A binder for this acyl carrier protein from Streptomycetaceae faces a mostly helical surface where acidic side chains lie among hydrophobic ones. It has to cover the greasy groups without leaving the carboxylates short of water or other polar partners.

Target sequence: MTEQQLTAYLVEFIADILDLPPGEVGTDVPLEYLGVDSATALVLVTCLSEYLRREVRPVEVFDHPSVQELAEHLAGPVSEGAGAA

Starting nanobody: QVQLVESGGGSVQAGGSLRLSCAASGSTSNIITMGWFRQAPGKEREGVAALIPGIGKPYYANSVKGRFTVSLDNAKNTVYLQMNSLKPEDTALYYCAAREKYTHDKLLSENYDYWGQGTQVTVSA

Structure prediction before any mutation:
Amino acid sequence: MTEQQLTAYLVEFIADILDLPPGEVGTDVPLEYLGVDSATALVLVTCLSEYLRREVRPVEVFDHPSVQELAEHLAGPVSEGAGAA
Amino acid sequence: QVQLVESGGGSVQAGGSLRLSCAASGSTSNIITMGWFRQAPGKEREGVAALIPGIGKPYYANSVKGRFTVSLDNAKNTVYLQMNSLKPEDTALYYCAAREKYTHDKLLSENYDYWGQGTQVTVSA
């Protein structure tokens, strides 16, 4: 799973759940500033675990609290395809 | 291994109300979306309402907006469909369904993994 795929997944999830315009989901903004509360974060963790077919724990979202940081964390390193961050 | 049991179906006159229940049991911690679907005789099954149980975020078909309300009792793993202002066109076999995957379209039946047996709703003129 690439960082780009995960970014798109996270933006789509946040826009849908919070009824936000697509342009208002800043990828470098803390999730709580977008309006993601603890209940929504837990749903996100469950969705990510299914999407990645591995366990994602709540602490991973807490420790990487923006779309950009979380996508980078979950994607893992790709030596030539890795984006900035 | 999720089991879904619907209840609350019945017969009612047009303008009346019914509340359907769907109790989920088994391995429910991974359910992302629960939905209500209906199928009238000779018609394809169609999505009616859905919600994301963890946060109670609802989604509705246009044909039921303002008349139906989906809700959750998290402690009981039970989803409800409150149906008000019922019309003869709402007559159908109503199914509860659940899925363990996030998708954008919450009302497509092909995206759901677990299904109940259905409960009949009949609305007479």

Numbering runs sequentially along each chain and follows no antibody scheme. The structures and every effect on binding described here are computed by a predictive model, not measured. Each step changes the working design, the best so far, and is compared with it.

The first step changes binder Tyr59 to Asn in CDR2, and the result is far inferior by the score. The tyrosine packs against target Asp16 and hydrogen bonds to it, whereas the variant cannot be placed with confidence. Asparagine can also donate a hydrogen bond, but probably lacks the reach.

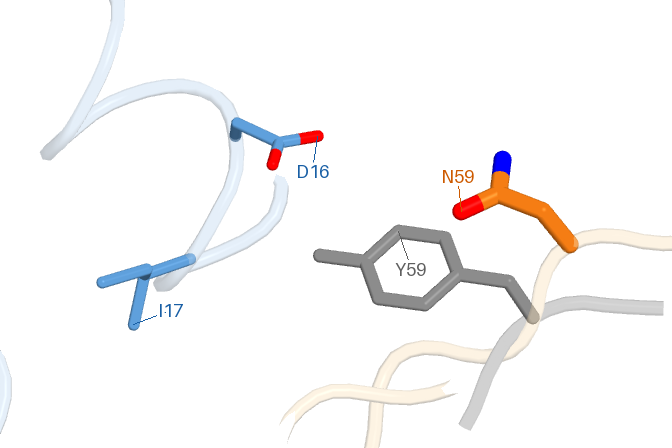
Tyr59 to Asn beside Asp16 and Ile17, with the old side chain gray, the new one orange and target residues blue. Only one of the repeated predictions is pictured each time, with dashes for its possible hydrogen bonds; the text follows the consensus of the predictions, so the two can differ.

Ser29 to Asp, in CDR1, leaves the score essentially level. Neither residue keeps a steady contact with the target, which may be why the added charge matters little. The working design keeps serine.

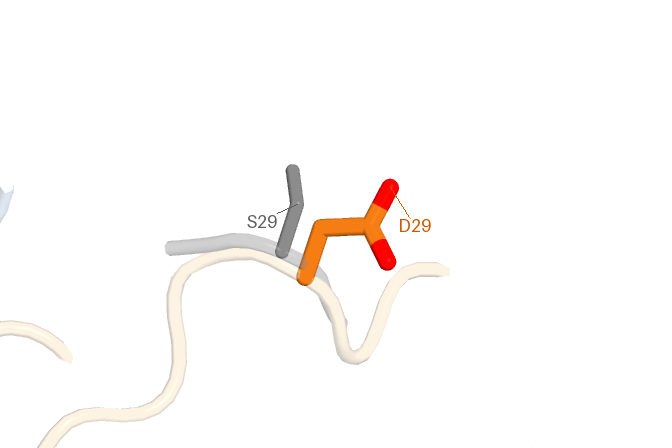
Ser29 to Asp, with no target residue close enough to draw.

Next come Ile52 to Leu and Tyr59 to Phe, a CDR2 pair that the calculation disfavors. Ile52 only grazes target Ile17 and Val43, while phenylalanine lacks the hydroxyl that bonds to target Asp16. No reliable pose emerges, and either change could be responsible.

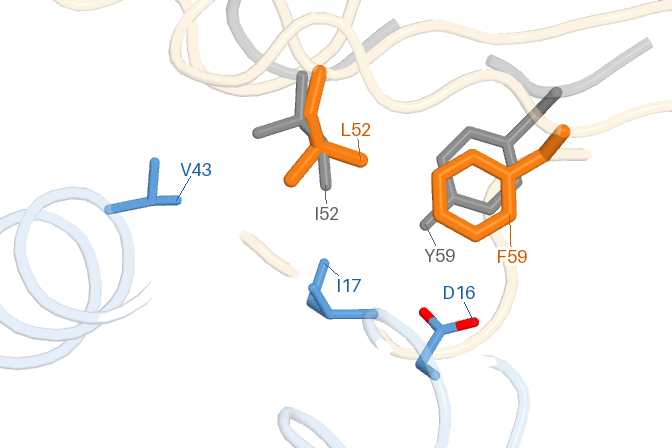
Ile52 to Leu and Tyr59 to Phe, with target Asp16, Ile17 and Val43.

Changing Tyr102 to Phe in CDR3 is strongly disfavored. This tyrosine lies against target Tyr9, Phe13 and Cys47 and hydrogen bonds to Asp16. Removing just its hydroxyl leaves the binding mode uncertain, suggesting that the ring needs its polar anchor.

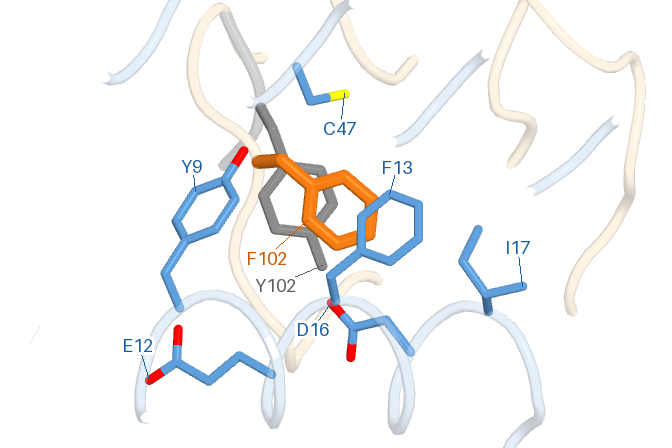
Tyr102 to Phe among target Tyr9, Glu12, Phe13, Asp16, Ile17 and Cys47.

With Ile55 to Leu and Tyr59 to Phe, the design is much inferior by the score. Ile55, in CDR2, packs on target Ile17 and Ala39, and leucine offers the same bulk with different branching. The pose becomes doubtful, but the hydroxyl at 59 is also gone, so leucine cannot be blamed separately.

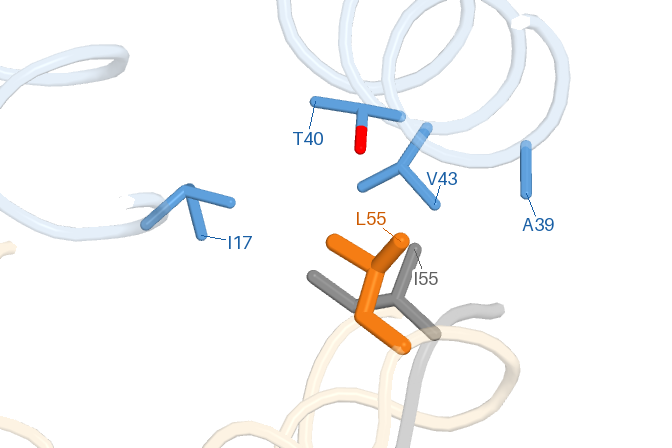
Ile55 to Leu near target Ile17, Ala39, Thr40 and Val43.

The calculation heavily disfavors the next step, Tyr59 to Asp with Lys106 to Leu. Both original residues engage target Asp16, the CDR3 lysine through a salt bridge. The variant has no dependable pose, plausibly because it removes a positive partner and brings a negative charge toward that carboxylate.

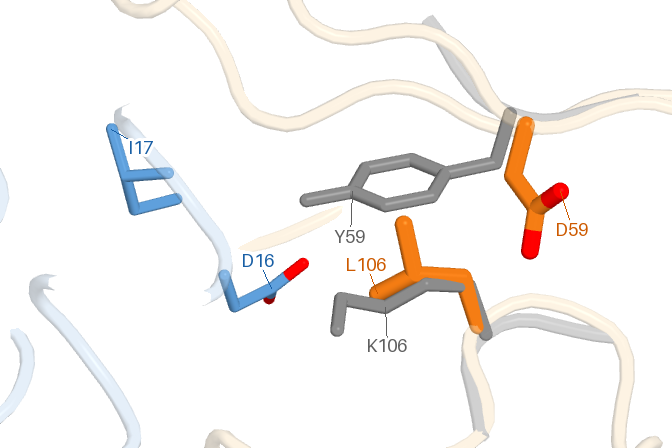
Tyr59 to Asp and Lys106 to Leu, laid onto the earlier design's pose, with target Asp16 and Ile17.

Ile55 to Val, Tyr59 to Val and Tyr102 to Trp together prove inferior by the score. The changes shorten the side chain on target Ile17 and Ala39 and remove both tyrosine hydroxyls that bond to Asp16. The model cannot settle on a placement, and the individual effects stay unresolved.

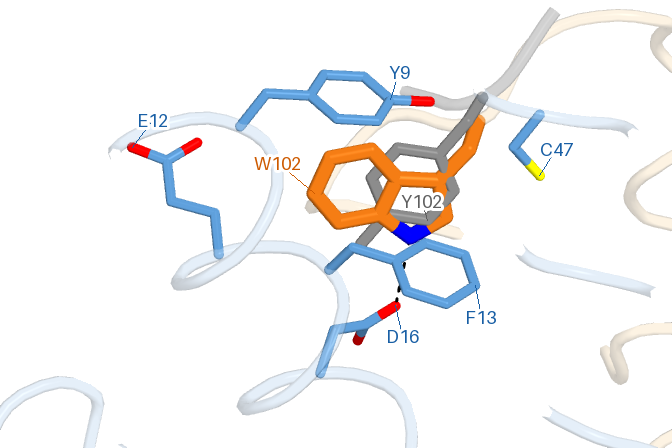
Tyr102 to Trp among target Tyr9, Glu12, Phe13, Asp16 and Cys47.

Ile32 to Val in CDR1 and His104 to Pro in CDR3 are jointly favored by the calculation. Valine keeps the contact with target Cys47 but gives up Thr46. Proline packs on target Glu12, which histidine only brushed, and binder Tyr102 gains packing on Asp16. CDR3 may be seated more snugly, though neither change is isolated. Both enter the working design.

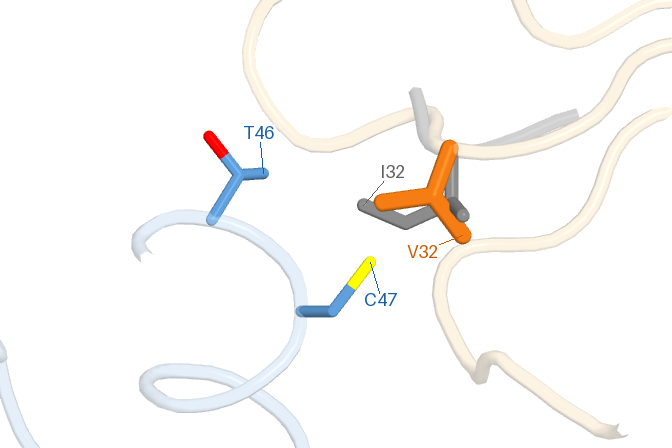
Ile32 to Val beside target Thr46 and Cys47.

Gly54 to Ser, in CDR2, is markedly inferior by the score. Glycine makes only glancing contact with target Ala39 and Val43, and serine yields no trustworthy pose. The contacts do not explain so large an effect.

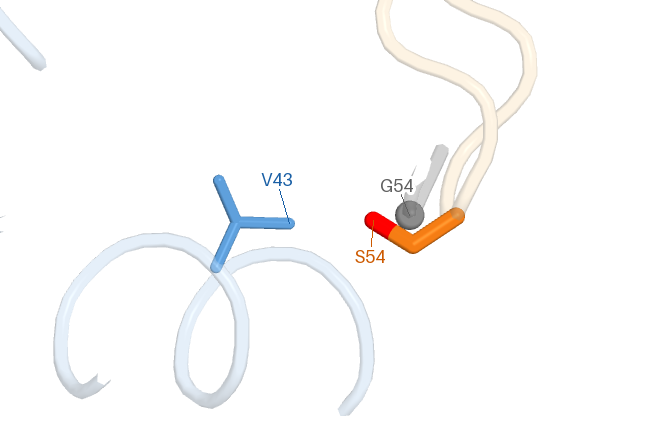
Gly54 to Ser near target Val43.

At the same position, Gly54 to Lys is disfavored. Lysine does pack on target Val43, so a long side chain fits, but the extra contact brings no net gain. Its charge may sit poorly beside this nonpolar patch.

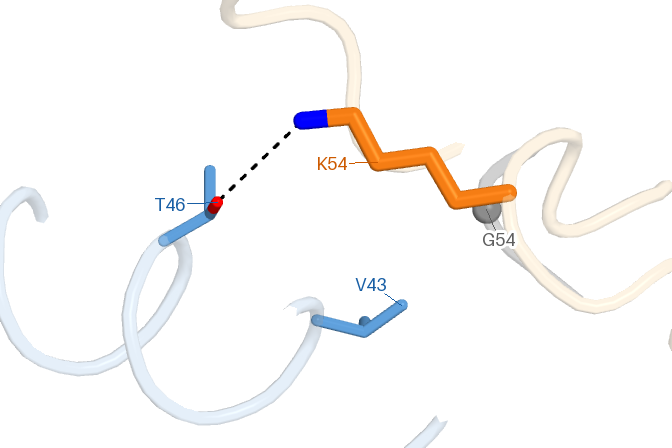
Gly54 to Lys with target Val43 and Thr46.

Changing Lys101 to Tyr and Tyr102 to Glu makes the design far inferior by the score. CDR3 gives up the lysine lying against target Glu50 and the ring spanning Tyr9, Phe13 and Cys47, and its placement becomes uncertain. The new carboxylate probably also repels target Asp16.

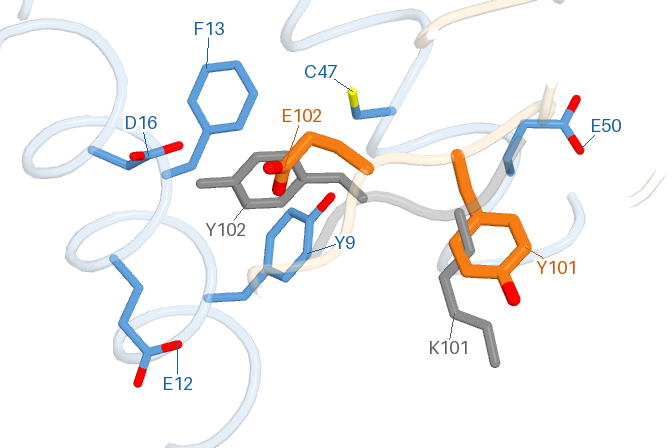
Lys101 to Tyr and Tyr102 to Glu, with target Tyr9, Glu12, Phe13, Asp16, Cys47 and Glu50.

Ile52 to Tyr is sharply disfavored by the calculation. In the working design this isoleucine packs on target Val43, while the tyrosine variant finds no convincing pose. A large ring may crowd a space suited to a compact aliphatic group.

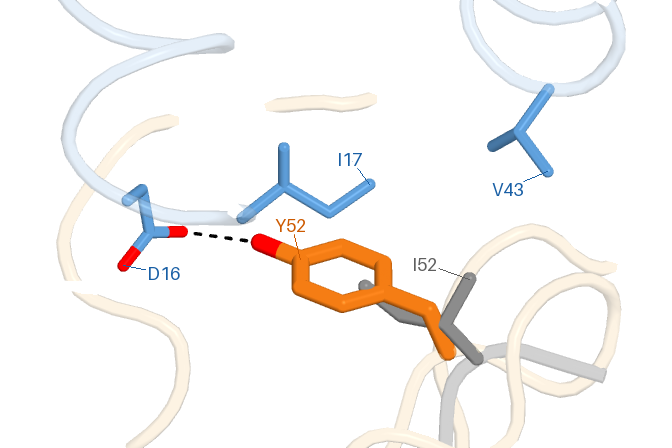
Ile52 to Tyr near target Asp16, Ile17 and Val43.

The combination of Gly54 to Gln, Arg99 to Val and Pro104 to His is far superior by the score. Glutamine packs on target Val43, as lysine did, but without a charge. The restored histidine now both packs on target Glu12 and hydrogen bonds to it. Position 99, in CDR3, has no steady target contact before or after, so any effect there is likely indirect. Credit cannot be divided, and all three are carried forward.

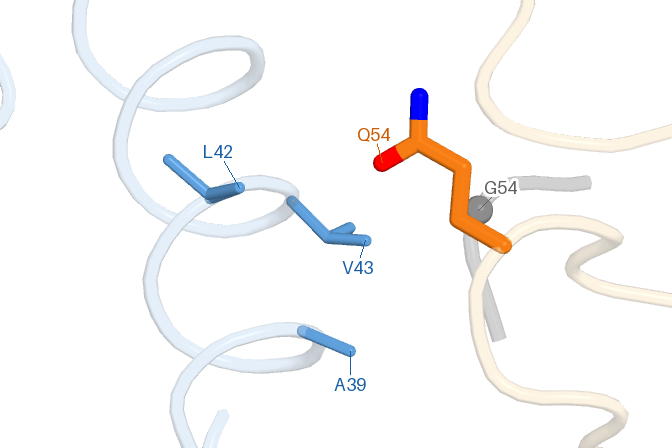
Gly54 to Gln beside target Ala39, Leu42 and Val43.

The calculation favors Glu100 to Lys, in CDR3. Either side chain makes only marginal contact with target Glu50, so new packing does not explain the gain. Reversing the charge probably turns a distant repulsion from the acidic target into an attraction. Lys100 joins the working design.

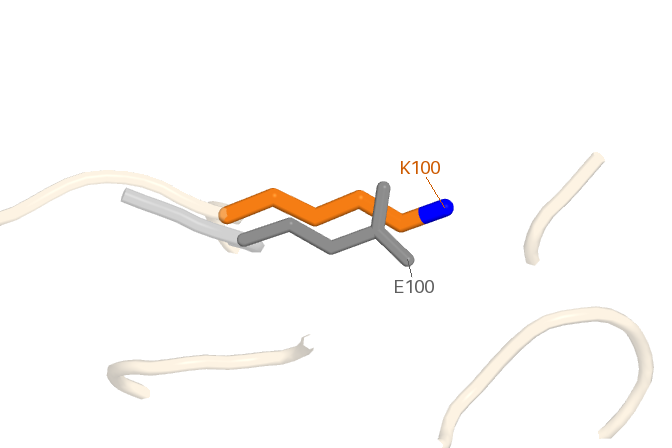
Glu100 to Lys, with no target residue near enough to be shown.

Lys101 to Arg is neither clearly favored nor disfavored. Both long, positive side chains lie against target Glu50 and appear interchangeable. Lysine stays.

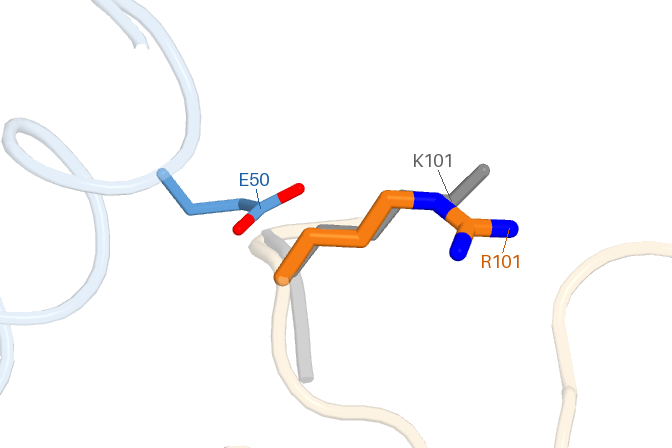
Lys101 to Arg against target Glu50.

For Tyr102 to Gln, the score is greatly inferior. The tyrosine here contacts target Tyr9, Glu12, Phe13, Asp16 and Cys47, and the variant has no well-defined pose. An amide can hydrogen bond but cannot supply the aromatic surface. Taken with the phenylalanine result, this suggests that both ring and hydroxyl matter.

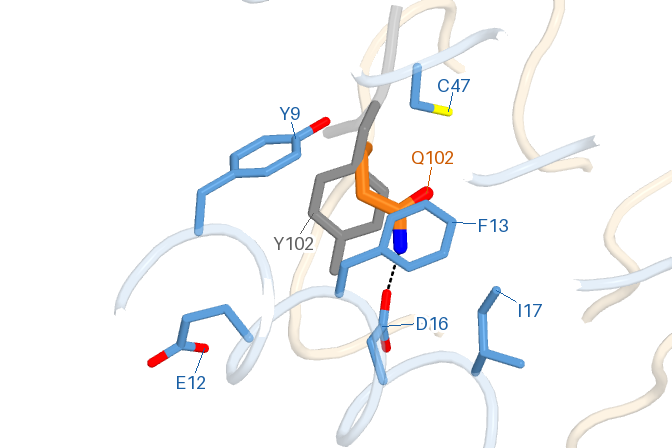
Tyr102 to Gln among target Tyr9, Glu12, Phe13, Asp16, Ile17 and Cys47.

The best design overall carries Ile32 to Val, Gly54 to Gln, Arg99 to Val and Glu100 to Lys, with His104 as it began. It is far superior to the start by the score, and its interface is predicted with confidence.

Final sequence: QVQLVESGGGSVQAGGSLRLSCAASGSTSNIVTMGWFRQAPGKEREGVAALIPQIGKPYYANSVKGRFTVSLDNAKNTVYLQMNSLKPEDTALYYCAAVKKYTHDKLLSENYDYWGQGTQVTVSA

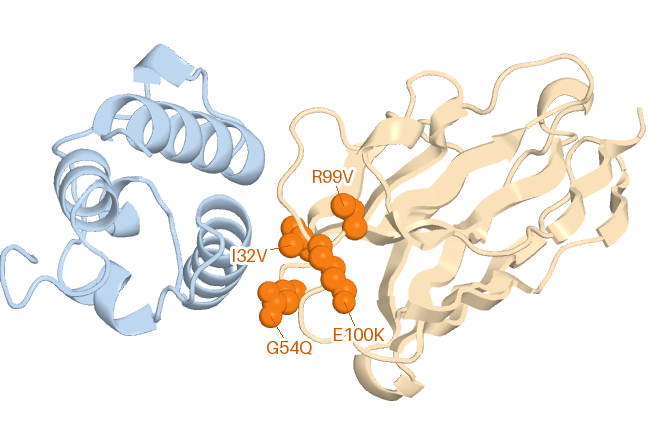
The final complex, with the target pale blue, the binder pale orange and side chains that differ from the start as orange spheres.

The predictions favor a binder that surrounds target Asp16 with hydrogen bonds from Tyr59 and Tyr102 and a salt bridge from Lys106, while the Tyr102 ring covers target Tyr9, Phe13 and Cys47. For the other acids, they favor binder Lys57 at Asp19, His104 at Glu12, lysine or arginine at 101 against Glu50, and lysine over glutamate at 100.

On the nonpolar surface, the favored design uses compact aliphatic side chains: Val32 on target Cys47, Ile52 on Val43, and Ile55 on Ile17 and Ala39. Neutral Gln54 also meets Val43, though it and Val32 are supported only in combination with other changes. The predictions argue against replacing either tyrosine, placing acids near target Asp16, putting a bulky ring at binder position 52, or using serine or lysine at 54.